The target is the SAM-dependent MTase TRM10-type domain of tRNA (guanine(9)-N1)-methyltransferase from Candida glabrata.

Target sequence: EPRVNRDQVASGINIILDCAFDDLMNDKEIVSTSNQITRAYSANRRASQYANITVTSFNKRLKERFDKALDDCNYPQWQNFKFVSDEKLITEGDKSKMVYLTADTEEQLDTLEPGMTYIVGGIVDKNRHKLLCYNKAKELGIPTRRLPIGEYIKIEGRKVLTTTHVIQLMLKYCESRDWKESFESVIPSRKLDP

Starting minibinder: DESYSKEMTEEELVEYKKTREGDDKLIRFFARAADDPKLALTDEQYEKFWEVFDIIEEILAKQ

In silico complex, binder last:
Amino acid sequence: EPRVNRDQVASGINIILDCAFDDLMNDKEIVSTSNQITRAYSANRRASQYANITVTSFNKRLKERFDKALDDCNYPQWQNFKFVSDEKLITEGDKSKMVYLTADTEEQLDTLEPGMTYIVGGIVDKNRHKLLCYNKAKELGIPTRRLPIGEYIKIEGRKVLTTTHVIQLMLKYCESRDWKESFESVIPSRKLDP
Amino acid sequence: DESYSKEMTEEELVEYKKTREGDDKLIRFFARAADDPKLALTDEQYEKFWEVFDIIEEILAKQ
Repeated sequence: EPRVNRDQVASGINIILDCAFDDLMNDKEIVSTSNQITRAYSANRRASQYANITVTSFNKRLKERFDKALDDCNYPQWQNFKFVSDEKLITEGDKSKMVYLTADTEEQLDTLEPGMTYIVGGIVDKNRHKLLCYNKAKELGIPTRRLPIGEYIKIEGRKVLTTTHVIQLMLKYCESRDWKESFESVIPSRKLDP
Repeated sequence: DESYSKEMTEEELVEYKKTREGDDKLIRFFARAADDPKLALTDEQYEKFWEVFDIIEEILAKQ
């Protein structure tokens, strides 16, 4: 049954895709980042409970790609998914309501809660820049947490979830309230060995 | 600490864009399919198309 104009409800969470890392990526990685953002939009539009998603630092080559090669995507018309050129939402936001998600910290996030803003780094770098997002969050005084899925990422060859996978996982969690079930839903073709 | 080029030469960029043309059409289609009733996908179709897209991206990454 085709899914169109879904009867979505708000999850109440806000997600920021922090794309302030354009200068750390080569042209192919910029393309990959843009594709992951587009896939995240598609996932958000199909979810039963949408997040309010904003791409910050939307400038430089990332913006150029969306304006030129991907102009038919009509990103300015995307529902519940916005693009802003600065990062004021991060630097001037209410830090008591913000969490920067990164795998580079030991503290786990137990739940996603309405009214909170979760920041995800928008970078494709094959993990070349260790602690990049962690250090940025620390300098800005924003709490860091990691998603409680570490035990599910122990299959050889698994390294880091993509930005798209993180968004899909968070959206699925809003429906199920179960991290394990949500992770298994996002990664069905490569079954984890129980 | 690799110093890597963030910009290609004009000639390299032209070749890269040709290589990506088919994949860019797919990504644009998926963005439109998210909103356009005429392009509606079932959940099964949606998952299969993204699986195909991932395979193509893996192949292109080796170029």

All structures and mutational effects described here come from computation, and none has been measured experimentally.

## Mutant 1: positions 58, 60 and 61

With aspartate in place of Glu58 and glutamate in place of both Leu60 and Ala61, the binder ranks far better than the starting design. These helix 4 positions had no stable contacts. Now the pose shifts, Asp58 forms a salt bridge with target Lys191, and both glutamates graze target Lys126. Added negative charge may suit this basic surface, though no single mutation can take the credit. All three are kept.

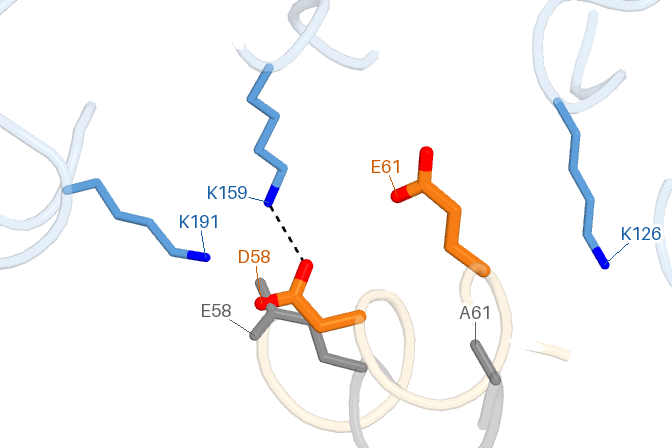
Glutamate in place of Ala61 and aspartate in place of Glu58, with target Lys126, Lys159 and Lys191; old side chains are gray, new ones orange and target residues blue. In every panel, a dashed line is a polar contact in that particular model; only those that persist from model to model count as bonds in the text.

## Mutant 2: position 50

Methionine in place of Trp50 scores slightly above the best design so far and is carried forward. This helix 4 residue still lies against target Arg39 and Gln168 but leaves Thr164. The slimmer side chain may let its neighbors settle, since binder Phe30 now reaches target Arg39 and binder Glu57 hydrogen-bonds to target Gln36.

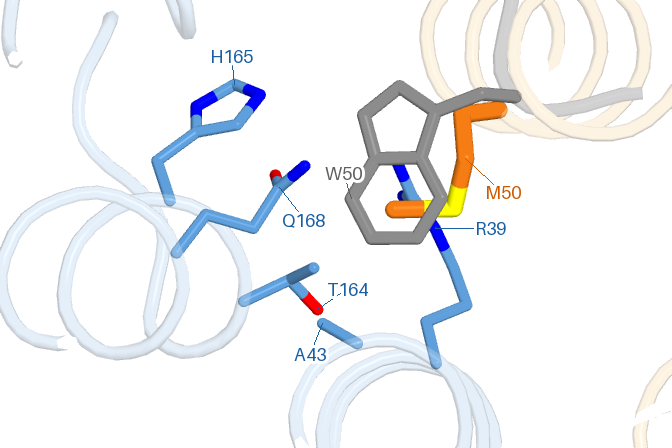
Methionine in place of Trp50, with target Arg39, Thr164 and Gln168.

## Mutant 3: position 35

Asparagine in place of Asp35 is predicted to be neutral, so aspartate stays. At this helix 3 position, the amide keeps the hydrogen bond and packing with target Tyr41 but gives up the salt bridge to target Arg45. The charge seems dispensable here.

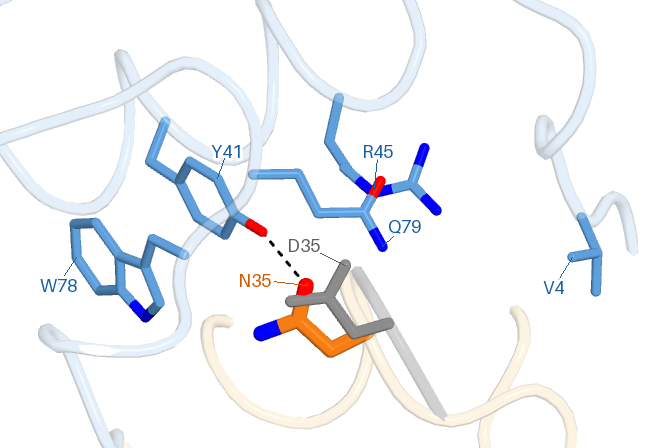
Asparagine in place of Asp35, with target Tyr41 and Arg45.

## Mutant 4: positions 27, 31 and 35

Combining methionine in place of Ile27, isoleucine in place of Ala31 and asparagine in place of Asp35 ranks worse, and the set is dropped. Binder Met27 keeps the same partners, target Asn35 and Thr38. Where Ala31 touched only target Cys73, isoleucine also meets Thr38 and Trp78, while binder Arg28 loses Cys73. Extra bulk beneath helix 3 may be the trouble.

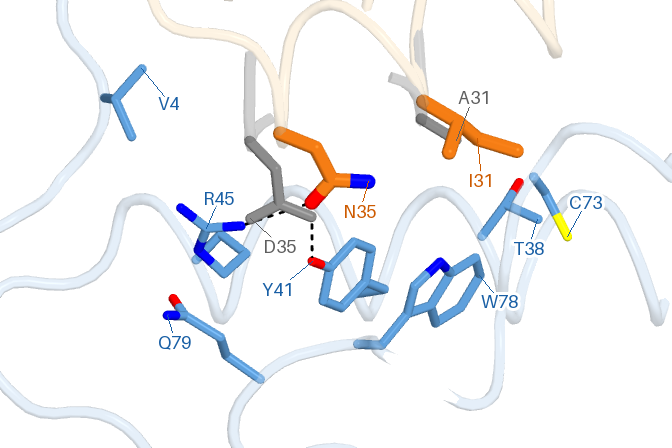
Asparagine in place of Asp35 and isoleucine in place of Ala31, with target Thr38, Tyr41, Cys73 and Trp78.

## Mutant 5: positions 35, 40 and 50

Asparagine in place of Asp35, valine in place of Ala40 and glutamate in place of Met50 leave predicted binding about the same, and the mutant is set aside. Glu50 trades packing for a salt bridge to target Arg39 and a hydrogen bond to Gln168. In the binder's loop, Val40 exchanges target Pro2 for Val4. Losing the salt bridge to target Arg45 and two hydrogen bonds to the target's backbone may offset any gain.

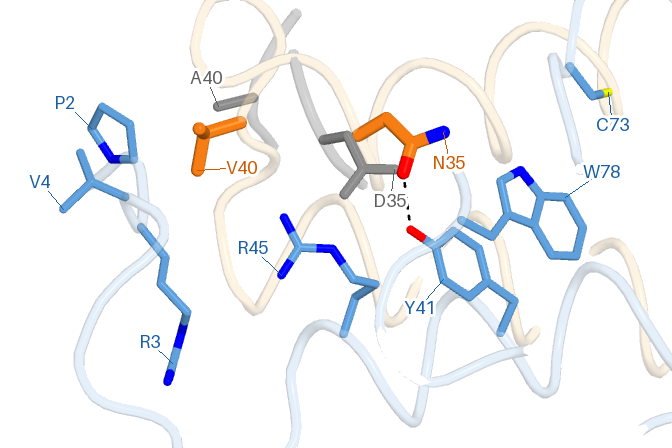
Asparagine in place of Asp35 and valine in place of Ala40, with target Arg3, Val4, Tyr41 and Arg45.

## Mutant 6: positions 16, 32 and 61

The predicted effect of glutamine in place of Tyr16, lysine in place of Arg32 and alanine in place of Glu61 is neutral, and none is kept. Lys32 gains a salt bridge to target Asp72, while Gln16 only brushes target Lys28 and position 61 loses a backbone hydrogen bond with target Lys126. These changes may cancel, or each may matter little.

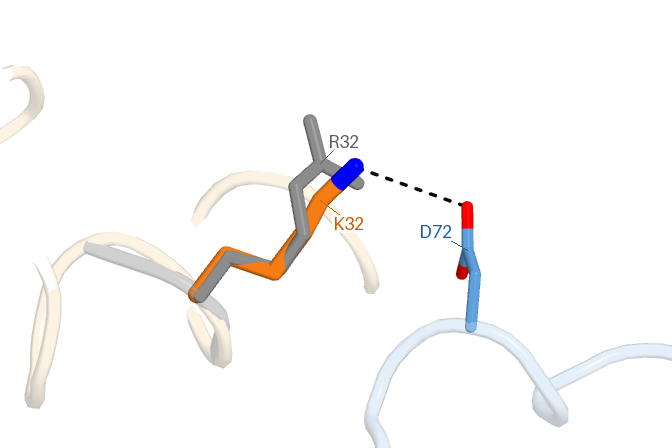
Lysine in place of Arg32, with target Asp72.

## Mutant 7: position 58

Glutamate in place of Asp58, a return to the starting residue, scores level with the best design so far. The longer acid pairs with target Arg190 as well as Lys191, to no apparent advantage. Either acid seems to serve, and aspartate remains.

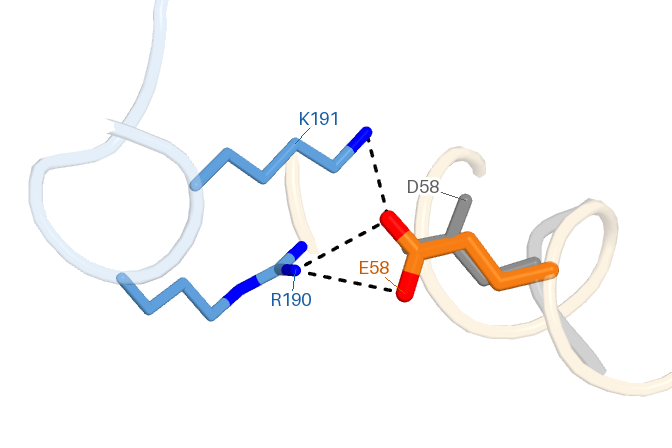
Glutamate in place of Asp58, with target Arg190 and Lys191.

## Mutant 8: positions 30, 32 and 35

Predicted binding is weaker with tyrosine in place of Phe30, lysine in place of Arg32 and asparagine in place of Asp35. Tyr30 covers target Arg39 and Ser42 as phenylalanine did. Lys32 pairs with target Asp72, but binder Arg28 loses its salt bridge to that acid. This may be a poor exchange, although the added hydroxyl could also contribute. The set is discarded.

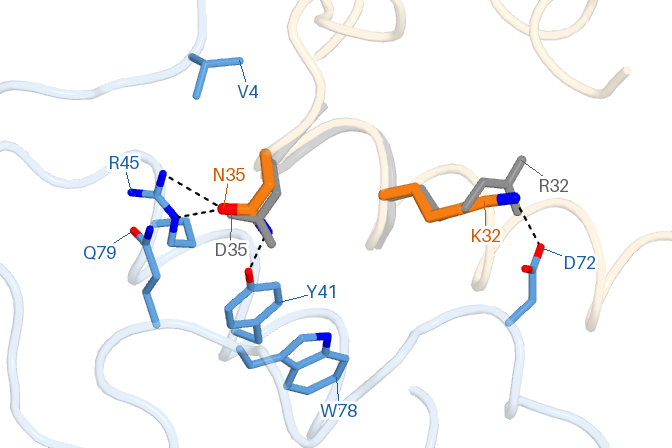
Asparagine in place of Asp35 and lysine in place of Arg32, with target Tyr41, Arg45 and Asp72.

## Mutant 9: positions 3, 16 and 24

A mutant with lysine in place of Ser3, glutamate in place of Tyr16 and glutamine in place of Asp24 ranks about the same and is not adopted. Lys3 finds no lasting partner, and Glu16 turns packing against target Lys28 into a salt bridge. Gln24 gives up the salt bridge to target Arg65 and takes over binder Arg28's hydrogen bond to the backbone of target Ala69, apparently an even trade.

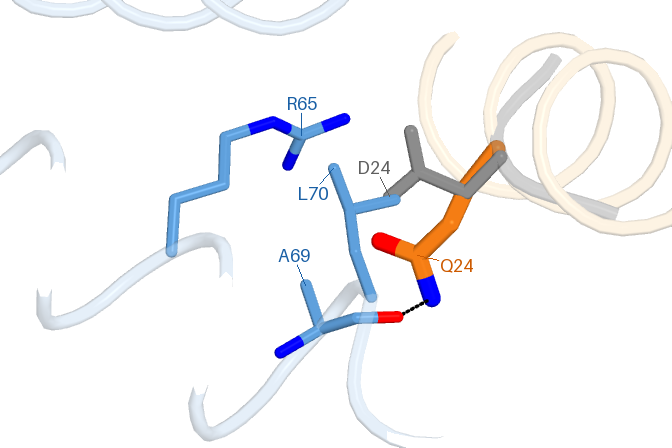
Glutamine in place of Asp24, with target Arg65, Ala69 and Leu70.

## Mutant 10: positions 25, 27 and 35

Together, arginine in place of Lys25, methionine in place of Ile27 and asparagine in place of Asp35 are predicted to be deleterious and are dropped. Arg25 stays off the target. Met27 extends to target Arg39, while binder Arg28 loses target Cys73 and binder Glu57 its hydrogen bond to target Gln36. Both mutants carrying Met27 fare worse, which casts suspicion on it, though it is not tested alone.

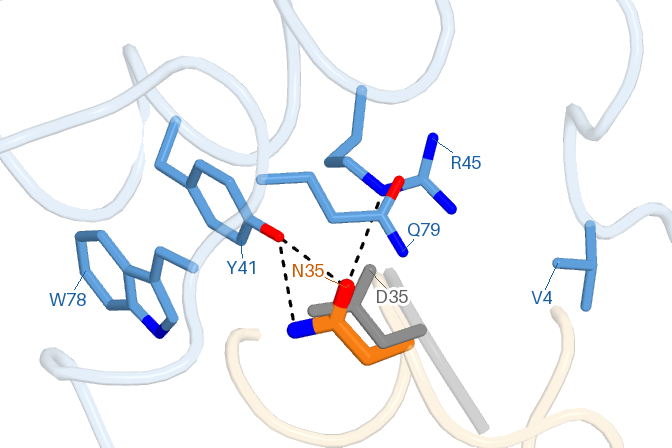
Asparagine in place of Asp35, with target Tyr41, Arg45 and Trp78.

## Mutant 11: positions 16, 35 and 59

Glutamine in place of Tyr16, asparagine in place of Asp35 and leucine in place of Ile59 leave the ranking essentially unchanged and are not retained. Gln16 largely lets go of target Lys28, and position 59 has no stable contact either way. Binder Asn35 hydrogen-bonds to target Tyr41 and Arg45, plausibly standing in for the acid.

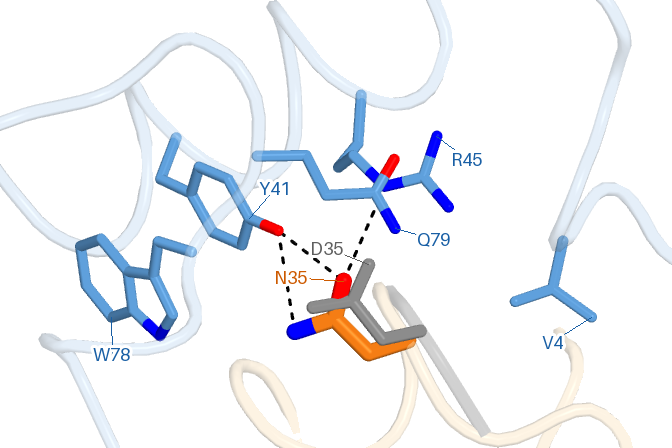
Asparagine in place of Asp35, with target Val4, Tyr41 and Arg45.

## Mutant 12: positions 4, 8 and 57

With asparagine in place of Tyr4, tyrosine in place of Met8 and asparagine in place of Glu57, the predicted effect is neutral, so the best design so far stands. Positions 4 and 8 lose touch with target Asn26 and Lys28. Asn57 hydrogen-bonds to target Ser32, whereas glutamate engaged Gln36 and Arg39. None of the lost contacts appears essential.

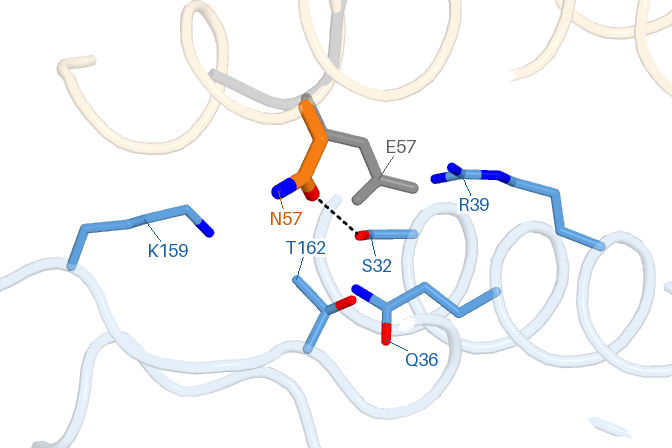
Asparagine in place of Glu57, with target Ser32, Gln36 and Arg39.

## Mutant 13: positions 16, 60 and 61

Glutamine in place of Tyr16, leucine in place of Glu60 and alanine in place of Glu61 score on a par with the best design so far and are not kept. The restored Leu60 and Ala61 merely skim target Lys126, Gln16 leaves target Lys28, and binder Asp58 loses target Lys191. Much of mutant 1 is thus undone at no clear cost, so the contacts do not explain its large gain.

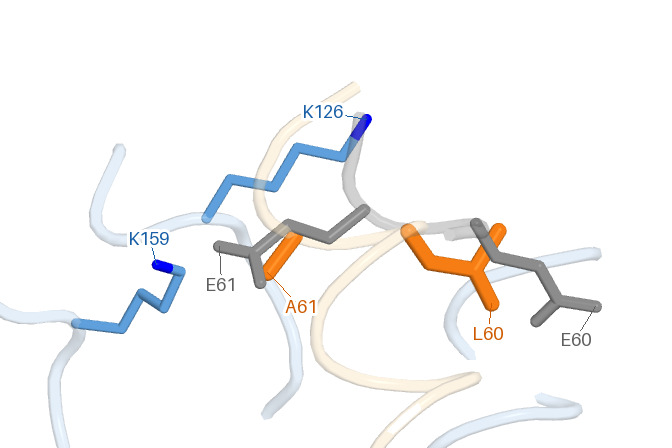
Alanine in place of Glu61 and leucine in place of Glu60, with target Lys126 and Lys159.

## Mutant 14: positions 34, 40 and 53

Isoleucine in place of Ala34, tryptophan in place of Ala40 and histidine in place of Phe53 score far below the best design so far and are discarded. Ile34 adds target Tyr41 to its contacts, Trp40 reaches target Val4 and Asn5, and His53 stays on target Arg39. Binder Arg28, however, loses its packing against target Leu70, Asp72 and Cys73. The larger side chains may lever helix 3 out of position.

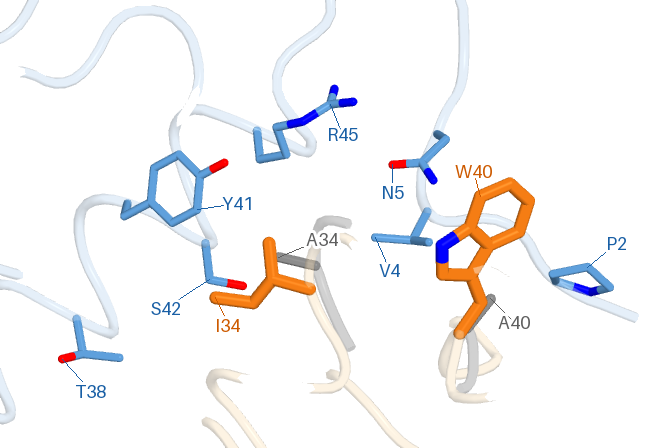
Isoleucine in place of Ala34 and tryptophan in place of Ala40, with target Val4, Asn5, Tyr41 and Ser42.

## Mutant 15: position 31

On its own, isoleucine in place of Ala31 makes predicted binding far weaker, so alanine stays. The branched side chain touches target Thr38, Tyr41 and Trp78 as well as Cys73, but binder Arg28 comes away from target Leu70 and Cys73. As mutant 4 suggested, this spot probably lacks room for isoleucine, and its extra contacts likely reflect crowding.

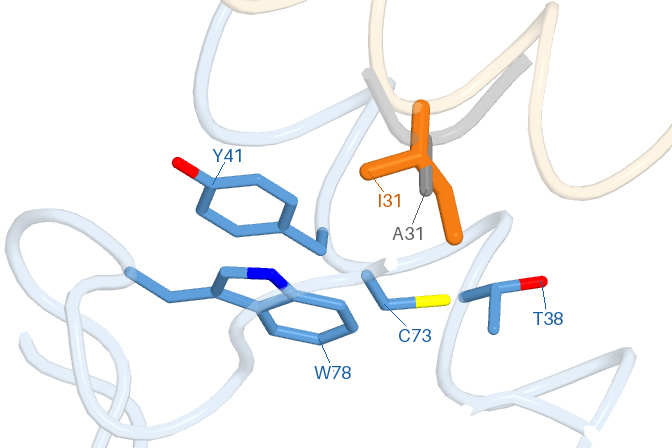
Isoleucine in place of Ala31, with target Thr38, Tyr41, Cys73 and Trp78.

## Mutant 16: positions 40, 50 and 51

Valine in place of Ala40, glutamate in place of Met50 and arginine in place of Glu51 rank better, and all are carried forward. Val40 adds target Val4 to Pro2 and Arg3. Glu50 replaces methionine's packing with a salt bridge to target Arg39 and a hydrogen bond to Gln168, while Arg51 has no stable partner. Mutant 5 shares Val40 and Glu50 yet is neutral, so the gain may depend on keeping Asp35 or on an indirect effect of Arg51.

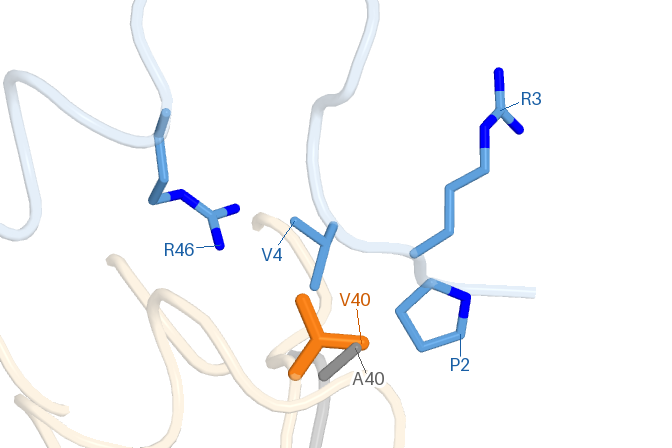
Valine in place of Ala40, with target Pro2, Arg3 and Val4.

## Mutant 17: positions 23, 30 and 42

For tyrosine in place of Asp23, glutamine in place of Phe30 and valine in place of Thr42, the predicted effect is strongly negative, and none is kept. Tyr23 makes only glancing contact, Gln30 loses the ring's packing against target Arg39, and Val42 leaves target Pro2. Binder Asp24 and Ala31 also part from target Arg65 and Cys73, respectively, suggesting that helix 3 sits less well.

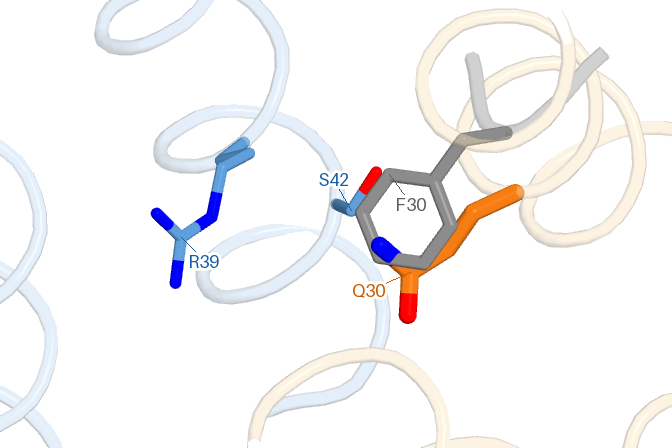
Glutamine in place of Phe30, with target Arg39 and Ser42.

## Mutant 18: position 32

Tyrosine in place of Arg32 is predicted to be neutral, and arginine is retained. The ring still rests against target Asp72 and adds a hydrogen bond to its backbone, while binder Val40 loses target Pro2 and Arg3. A positive charge seems unnecessary at position 32.

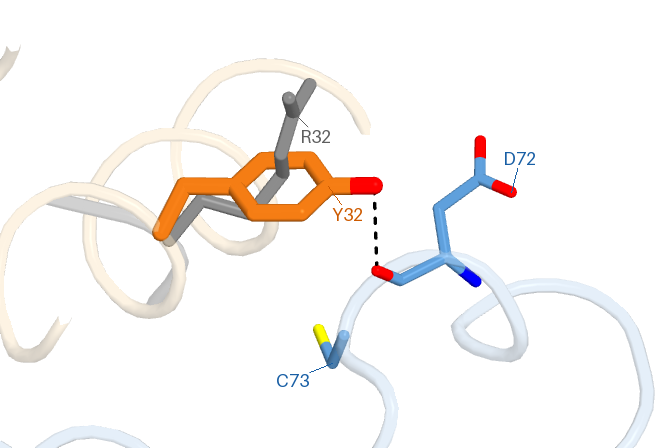
Tyrosine in place of Arg32, with target Asp72 and Cys73.

## What the target wants from a binder

The best design overall is mutant 16, which ranks far better than the start and has a confidently predicted interface. Its accumulated mutations are Val40, Glu50, Arg51, Asp58, Glu60 and Glu61.

Final sequence: DESYSKEMTEEELVEYKKTREGDDKLIRFFARAADDPKLVLTDEQYEKFERVFDIIEDIEEKQ

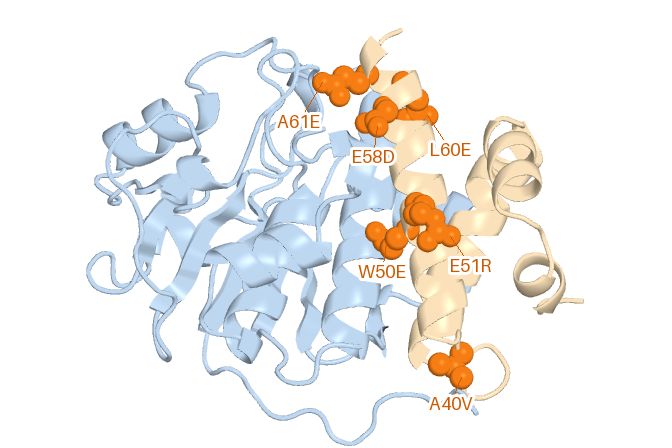
The final complex, with the target pale blue, the binder pale orange and side chains that differ from the start as orange spheres.

The predictions favor a closely seated helix 3. That means alanine at 31 against target Cys73, and probably alanine at 34, isoleucine at 27 and phenylalanine at 30. They also favor keeping binder Arg28 against target Leu70, Asp72 and Cys73: every mutant that ranks worse disturbs one of its contacts, although some neutral ones do too. Position 35 suits a hydrogen-bonding partner for target Tyr41, with aspartate the safer choice.

Along helix 4, the favored design presents acids at 50, 54 and 57 to target Arg39 and at 58 to target Lys191, though not all are individually needed. Its loop offers a modest hydrophobic side chain at 40 to target Pro2, Arg3 and Val4. Binder positions 4, 8, 16 and 32 appear tolerant. Above all, the predictions argue against added bulk at 31 and, on the less direct evidence of combined mutations, against large residues at 34 and 40 or losing the ring at 30.